# Shaping a nanobody against a CPCC domain

The target is a bacterial cysteine-rich CPCC domain-containing protein, and the sequence used may be just one domain of it.

Target sequence: MFSHHKKYPCPCCGLLTLDEKPPGTYDICPTCGWEDDPVQYRQPDFAGGANELSLNEARARFERLRHEADKAQ

The site combines a loop-and-strand segment from Ile28 to Gly33, a helical face from Ala58 to Ala69, and the loop residues Cys12, Leu15, Glu52 and Leu53.

Starting nanobody: DVQLVESGGGLVQPGGSLRLSCAASGRPVSSFVNGWFRQAPGKAREFVVAITSIGLTIDAVSLEGRFTISRDNAKNTVYLQINSLRPEDTAVYYCASSRIFRLGGGLVEGDVDYWGQGTLVTVSS

Co-folded model of the target and the binder:
Amino acid sequence: MFSHHKKYPCPCCGLLTLDEKPPGTYDICPTCGWEDDPVQYRQPDFAGGANELSLNEARARFERLRHEADKAQ
Amino acid sequence: DVQLVESGGGLVQPGGSLRLSCAASGRPVSSFVNGWFRQAPGKAREFVVAITSIGLTIDAVSLEGRFTISRDNAKNTVYLQINSLRPEDTAVYYCASSRIFRLGGGLVEGDVDYWGQGTLVTVSS
Repeated sequence: MFSHHKKYPCPCCGLLTLDEKPPGTYDICPTCGWEDDPVQYRQPDFAGGANELSLNEARARFERLRHEADKAQ
Repeated sequence: DVQLVESGGGLVQPGGSLRLSCAASGRPVSSFVNGWFRQAPGKAREFVVAITSIGLTIDAVSLEGRFTISRDNAKNTVYLQINSLRPEDTAVYYCASSRIFRLGGGLVEGDVDYWGQGTLVTVSS
């Protein structure tokens, strides 16, 4: 039996990890740890919601960490 | 079901280095966020460093980069390299495994699914 496994992009890392369509699911992305807070989605510089970092801060940190992981290869 | 076994603790001199190992069984280390916590006598257990399933690493800022995590997927083992050891690093070091990683803070103790039993590191002059 096929399960219904449509995945949606995480607002922070862009990977298809979420089971429901963001924003506003409050699901936590298993790859980058972003919790889908609709206020932080709509106000991407707002820190201190469900996530300590704002969405823009989280995106920037994820990209730095990914870049550093690539260089360590 | 995951089991974590730490090894490599011991007595070291200030300024020295030590490598701790965490042998995992049950599931591949690459399918979890793996990390290290430590607990000094009389203190709360604190986050040290983590590596995600895709190889991202985050360390506690207060540790000044002296702690490096790495992973050997073939041996299903996670390592902690501790450099420039100081007496304040004396603690029991715990390997931890979690499905959840937080960009703002690494691993949170309440999110950890599996703990090792710990290995003691003692730094003395």

Both chains are numbered sequentially, without an antibody scheme. Mutated residues belong to the binder, and the residues they contact belong to the target. Each mutant is built on, and compared with, the best design so far, called the working design. All complexes here are computer models, so every outcome is predicted rather than measured.

## Mutant 1

Problem: L56F in CDR2 and L103W in CDR3 replace leucines with aromatics. The starting design has no reliable placement on the target, so neither leucine has known contacts. Is predicted binding weaker or stronger?

Solution: Weaker. The mutant cannot be placed reliably either, leaving no contacts to explain the decline. The starting design stays.

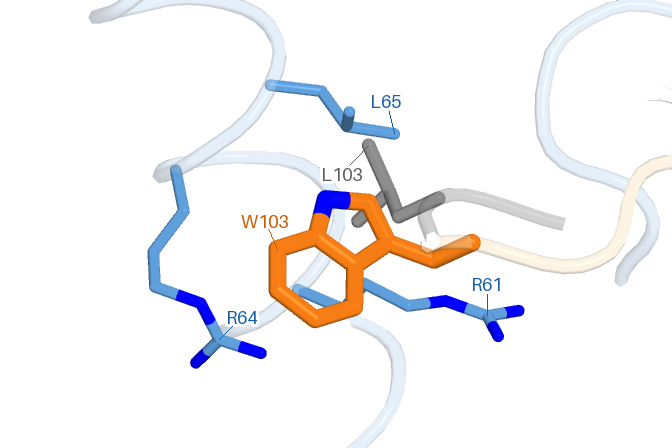
L103W near the target's Arg61, Arg64 and Leu65, with the old binder laid onto the new pose (old side chain gray, new orange, target blue). These views use one predicted model apiece and draw its polar contacts as dashes; the description keeps to bonds found in a majority of the models.

## Mutant 2

Problem: G55N in CDR2 and G104V in CDR3 add side chains to glycines with no established contacts. Are they likely to harm binding?

Solution: No, they are likely beneficial, and this becomes the working design. A credible complex appears, with Val104 resting against the target's Leu53 and Asn55 grazing Ala69 and Gln73. Hydrophobic contact and stiffer loops may both help, though the mutations cannot be credited separately.

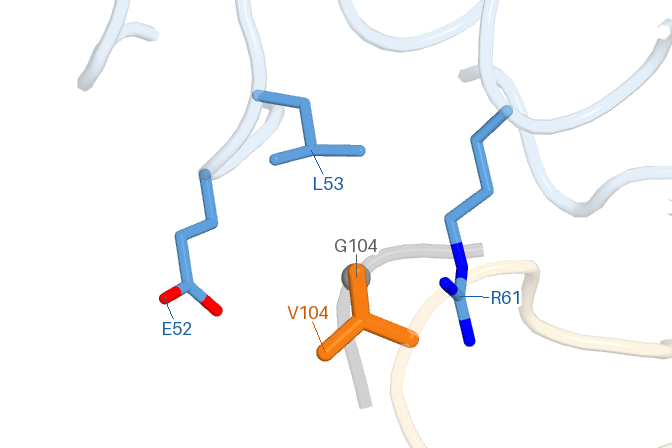
G104V with the target's Glu52, Leu53 and Arg61.

## Mutant 3

Problem: F101M and L103W alter CDR3. Phe101 lies against the target's Thr31 and forms backbone hydrogen bonds with Pro30 and Gly33. Leu103 nestles among Cys32, Ala58, Arg61 and Phe62, hydrogen bonding through its backbone to Cys32 and Arg61. Could the mutations tighten the hold?

Solution: No, the predicted hold is far looser, and the complex becomes uncertain. Tryptophan may be too bulky for leucine's niche, or methionine a poor substitute for the ring. Both are dropped.

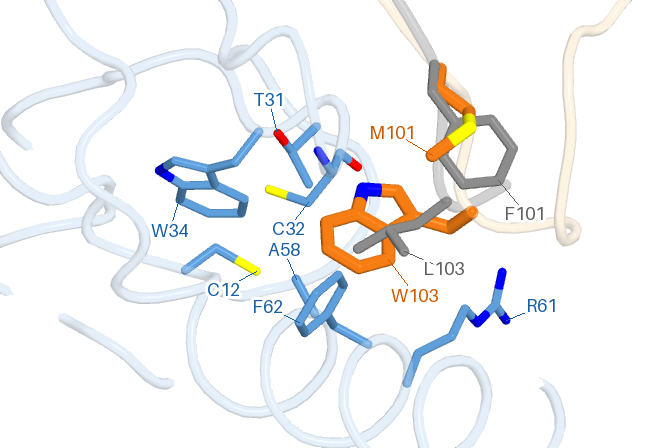
L103W and F101M with target residues including Thr31, Cys32, Arg61 and Phe62.

## Mutant 4

Problem: In CDR2, Thr52 brushes the target's Thr31, while Ile54 sits against Thr31 and Phe62. If we make T52P and I54T, do we lose affinity?

Solution: Yes, predicted affinity falls sharply, and no dependable binding mode remains. Proline may distort the loop, and threonine offers Phe62 less hydrophobic surface. The working design stands.

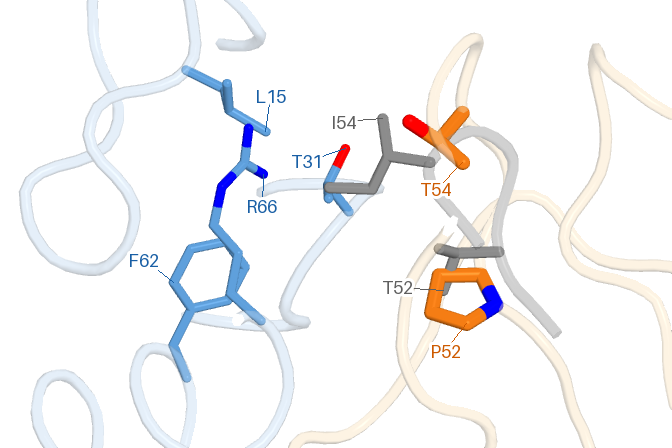
I54T and T52P laid onto the earlier pose, near the target's Leu15, Thr31, Phe62 and Arg66.

## Mutant 5

Problem: I54L and L56H change CDR2, and I100M changes CDR3. Ile54 meets the target's Thr31 and Phe62, Leu56 lies along Phe62, Leu65 and Arg66, and Ile100 leans on Ile28. Weaker or stronger?

Solution: Much weaker, by prediction, with no trustworthy placement. Polar histidine may suit the largely hydrophobic helical face poorly, but reshaping either isoleucine could also matter. None is kept.

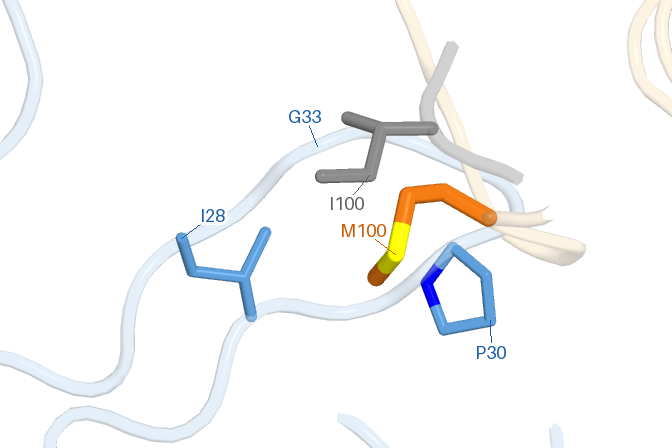
I100M laid onto the earlier pose, beside the target's Ile28, Pro30 and Gly33.

## Mutant 6

Problem: Phe32 in CDR1 has no persistent target contact, and Thr57 in CDR2 only grazes the target's Leu65. Are F32L and T57I likely to be harmful?

Solution: No, they are likely very beneficial, and both join the working design. Leu32 still has no lasting contact, and Ile57 still just grazes Leu65. Elsewhere, Phe101 gains packing with the target's Gly33 and Val104 with Glu52, while Ile58 eases off Leu65 and Leu103 stops packing against Arg61. These shifts do not explain so large a gain, which may arise indirectly from loop shape.

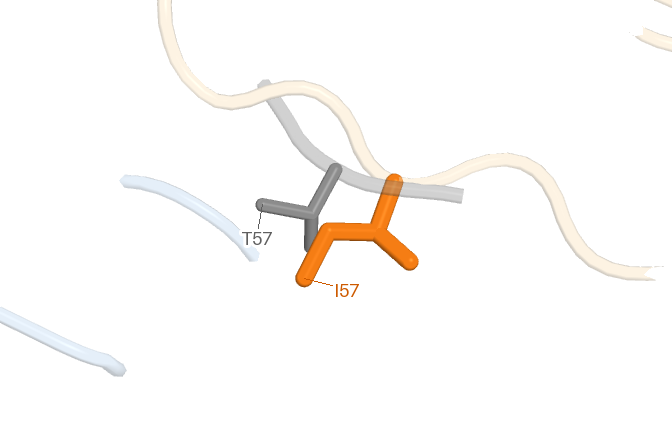
T57I, with no target residue close enough to be drawn.

## Mutant 7

Problem: In CDR3, Arg99 skims the target's Pro30, Phe101 covers Thr31, Cys32 and Gly33, and Arg102 forms a salt bridge with Glu35. Could R99T, F101I and R102F give a tighter hold?

Solution: No, the modeled hold is much looser and the placement doubtful. Phenylalanine cannot form the salt bridge, and isoleucine lacks the flat face that covered the target's loop. Either loss could contribute, and the mutant is discarded.

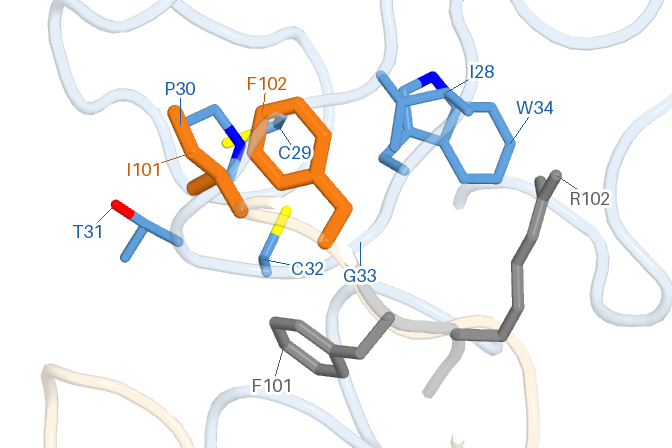
R102F and F101I laid onto the earlier pose, along the target's Ile28 to Trp34.

## Mutant 8

Problem: Ile58 in CDR2 lightly contacts the target's Arg61 and Leu65, and Arg99 in CDR3 skims Pro30. Do I58V and R99W cost affinity?

Solution: Yes, predicted affinity drops steeply, so neither is kept. Val58 settles against Leu65, and Trp99 still only skims Pro30. Backbone hydrogen bonds form from Phe101 to the target's Pro30 and Gly33, and from Leu103 to Cys32. However, Ile54 loses its packing with Thr31, Ile100 with Ile28, and Phe101 with Cys32. The lost packing may outweigh the new bonds.

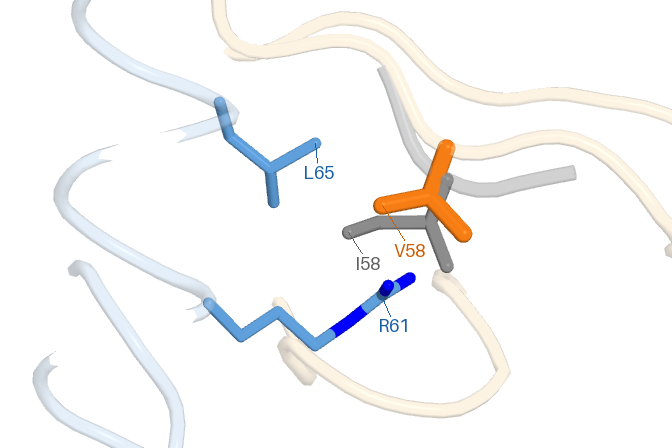
I58V with the target's Arg61 and Leu65.

## Mutant 9

Problem: F101H and L103V put smaller residues into CDR3. Phe101 covers the target's Thr31 to Gly33, while Leu103 fits among Cys32, Ala58 and Phe62 and hydrogen bonds to Arg61 through its backbone. Weaker or stronger?

Solution: Far weaker in the prediction, which no longer settles on a complex. Histidine is more polar than phenylalanine, and valine may be too short to fill the niche. The working design is unchanged.

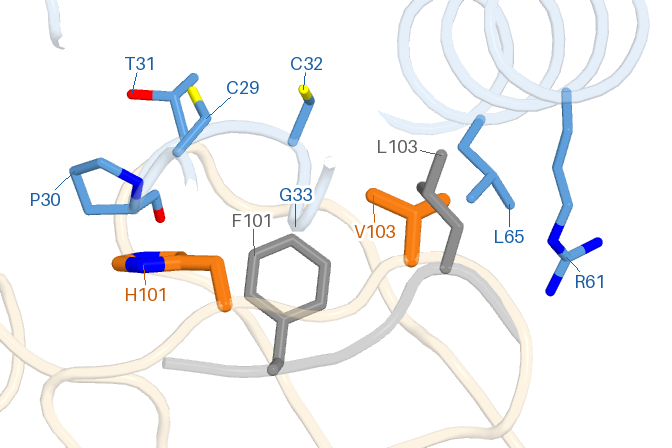
L103V and F101H laid onto the earlier pose, near the target's Cys29 to Gly33, Arg61 and Leu65.

## Mutant 10

Problem: R99N is paired with L103V, leaving Phe101 intact. Arg99 skims the target's Pro30, and Leu103 occupies its niche by Cys32, Ala58 and Phe62. Is this likely to harm binding?

Solution: Yes, it is likely very harmful, and the binder again lacks a reliable placement. Two poor mutants now share L103V, which suggests that leucine's reach matters, without proving it. Both mutations are dropped.

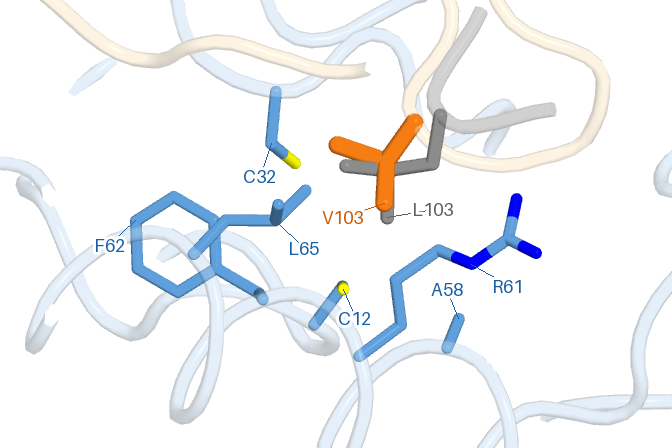
L103V with target residues including Cys32, Ala58, Arg61 and Phe62.

## Mutant 11

Problem: Thr52 in CDR2 and Val108 in CDR3 now have no lasting target contact, and Arg99 skims the target's Pro30. Could T52S, R99H and V108R tighten the hold?

Solution: Yes, a tighter hold is predicted, and all three enter the working design. Ser52 and Arg108 have no lasting contacts, and His99 only skims Pro30. Ile58 regains its packing with the target's Leu65, while Phe101 trades packing on Thr31 to Gly33 for backbone hydrogen bonds with Pro30 and Gly33. The loops may sit better, but Mutant 8 gains similar contacts and fares badly, so these alone do not explain the improvement.

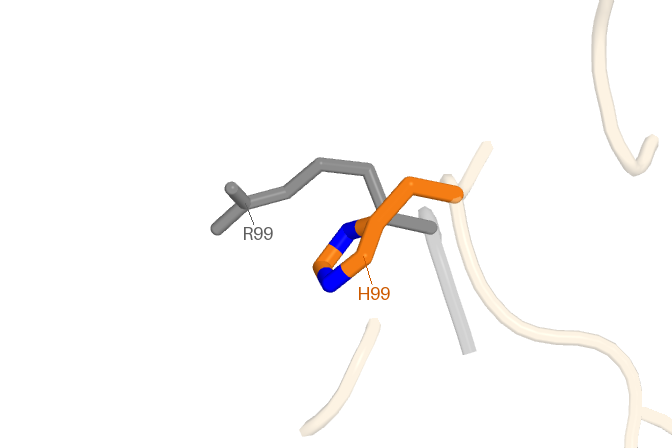
R99H, with no target residue near enough to be drawn.

## Mutant 12

Problem: In CDR3, Phe101 pairs its backbone with the target's Pro30 and Gly33, while Ile100 and Arg102 lightly touch the stretch from Ile28 to Gly33. If we make I100Y, F101G and R102Y, do we lose affinity?

Solution: Yes, computed affinity falls greatly, and the complex is unresolved. Glycine can make the same backbone bonds, but its flexibility, between two bulky tyrosines, may unsettle the loop. None is carried forward.

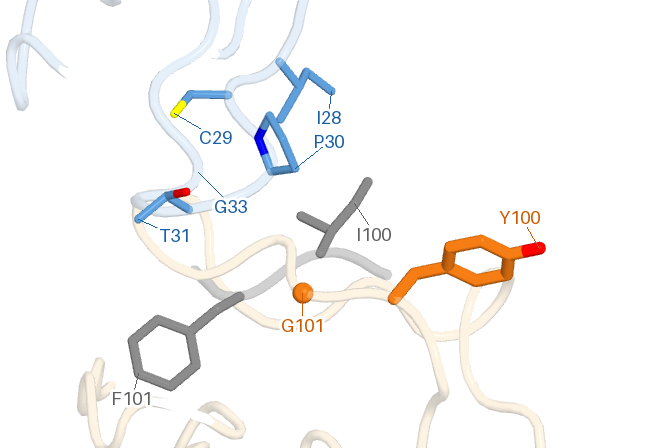
F101G and I100Y with the target's Ile28 to Thr31 and Gly33.

## Mutant 13

Problem: N55I replaces a CDR2 residue that grazes the target's Ala69. L103P replaces the CDR3 leucine that sits among Cys32, Ala58 and Phe62 and hydrogen bonds to Cys32 and Arg61. Weaker or stronger?

Solution: Predicted binding is much weaker, with no convincing placement. Proline lacks both a backbone NH and leucine's reach, making it the likelier cause, although N55I may contribute. The working design stays.

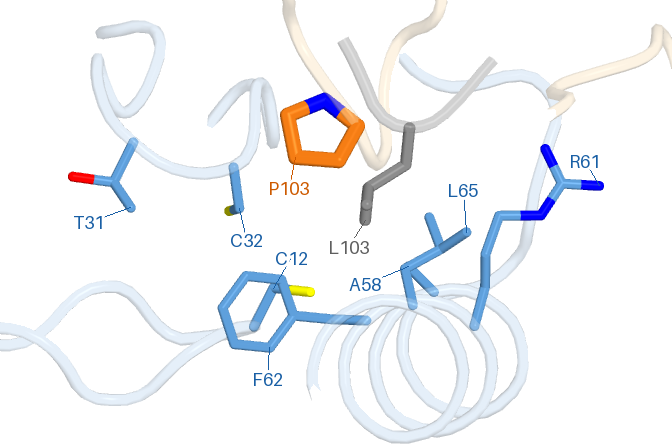
L103P with target residues including Cys32, Ala58, Arg61 and Phe62.

## Mutant 14

Problem: I57T and V104G restore starting residues, and F101W enlarges a ring. Ile57 grazes the target's Leu65, Phe101 bonds through its backbone to Pro30 and Gly33, and Val104 rests against Leu53. Are these mutations likely to be harmful?

Solution: Yes, likely very harmful, so they are discarded. Thr57 still grazes Leu65. Trp101 lies against Cys32 without the earlier backbone pairing, and Gly104 gives up Leu53 for a backbone hydrogen bond to Arg61. The new contacts apparently fail to compensate.

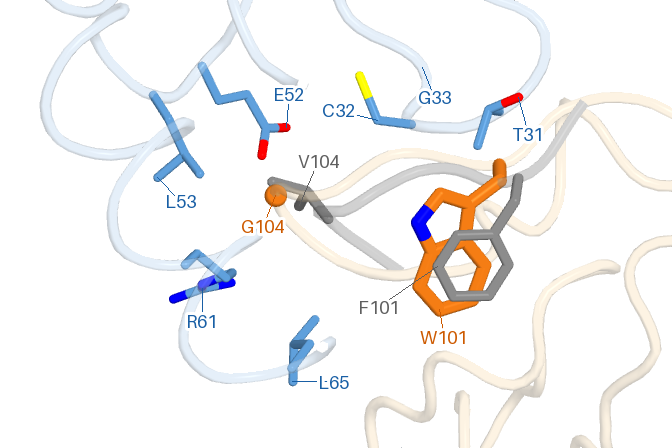
F101W and V104G with target residues including Cys32, Leu53 and Arg61.

## Mutant 15

Problem: In CDR2, Leu56 lies along the target's Phe62, Leu65 and Arg66, and Ile58 presses on Leu65. In CDR3, Arg102 brushes Ile28, Cys32 and Gly33. Could L56F, I58A and R102K give a tighter hold?

Solution: No, a far looser hold is expected, and the placement becomes unreliable. Lysine preserves the charge, so suspicion falls more on the helix contacts, where phenylalanine may crowd and alanine may leave a gap. None is kept.

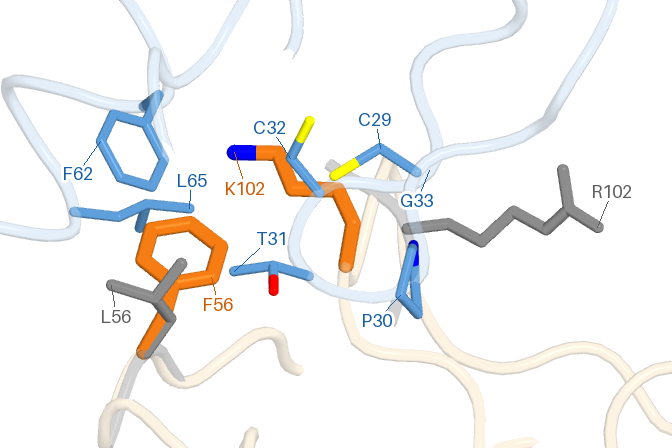
R102K and L56F laid onto the earlier pose, near the target's Cys29 to Gly33, Phe62 and Leu65.

## Mutant 16

Problem: Ile58 in CDR2 presses on the target's Leu65, and His99 in CDR3 skims Pro30. If we make I58V and H99P, do we lose affinity?

Solution: No, predicted affinity is about the same, and the working design is retained. Val58 only brushes Arg61 and Leu65, and Pro99 skims Pro30. Ile100 gains packing with Pro30, and Phe101 gains packing with Thr31 and a backbone hydrogen bond to Cys32, perhaps offsetting the lighter helix contact. Tolerance of I58V here points toward R99W as the trouble in Mutant 8, although the backgrounds differ.

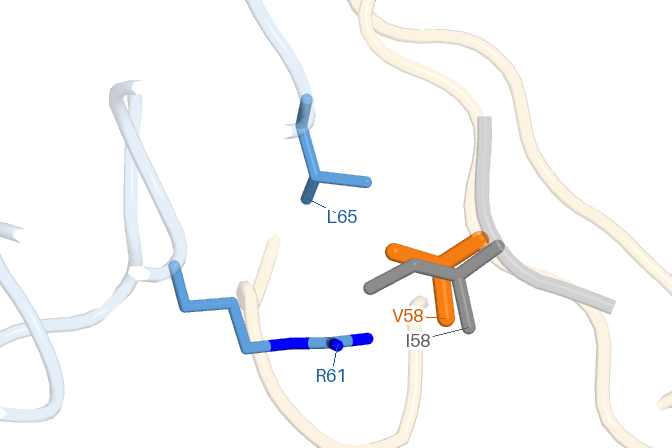
I58V beside the target's Arg61 and Leu65.

## What the predictions favor

The best design is Mutant 11, which carries F32L, T52S, G55N, T57I, R99H, G104V and V108R. It has a confidently modeled interface and is predicted to bind far better than the start.

Final sequence: DVQLVESGGGLVQPGGSLRLSCAASGRPVSSLVNGWFRQAPGKAREFVVAISSINLIIDAVSLEGRFTISRDNAKNTVYLQINSLRPEDTAVYYCASSHIFRLVGGLREGDVDYWGQGTLVTVSS

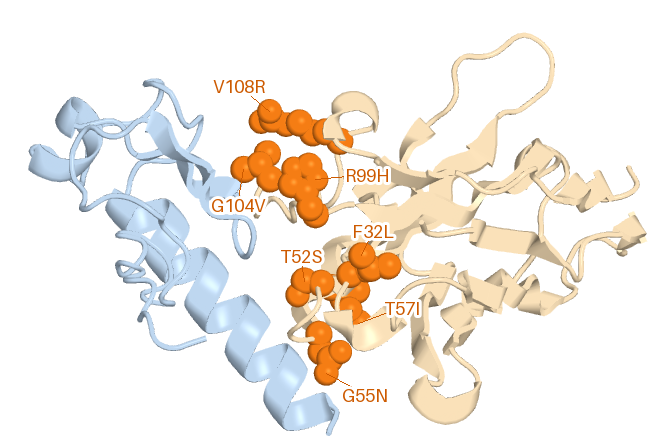
The whole final complex, with the target pale blue, the binder pale orange and side chains that differ from the start as orange spheres.

No mutation is tested alone, so preferences at single positions are inferences. In CDR2, the predictions favor aliphatic side chains facing the target's helix: Ile54 against Phe62 and the nearby Thr31, Leu56 against Phe62, Leu65 and Arg66, and Ile58, or possibly valine, by Leu65.

In CDR3, they favor phenylalanine at 101, its backbone paired with the target's Pro30 and Gly33. Position 103 suits leucine, which fits among Cys32, Ala58 and Phe62 while its backbone bonds to Cys32 and Arg61. Position 104 suits a small hydrophobic residue, valine, against Leu53.

The predictions argue against replacing Phe101 or Leu103, putting aromatic or polar residues at 56, or disturbing Ile54, Ile100 and Arg102, since every mutant that does so fares worse. They favor keeping this core intact and varying its surroundings, such as binder positions 32, 57 and 108, where changes accompany gains despite little direct contact with the target.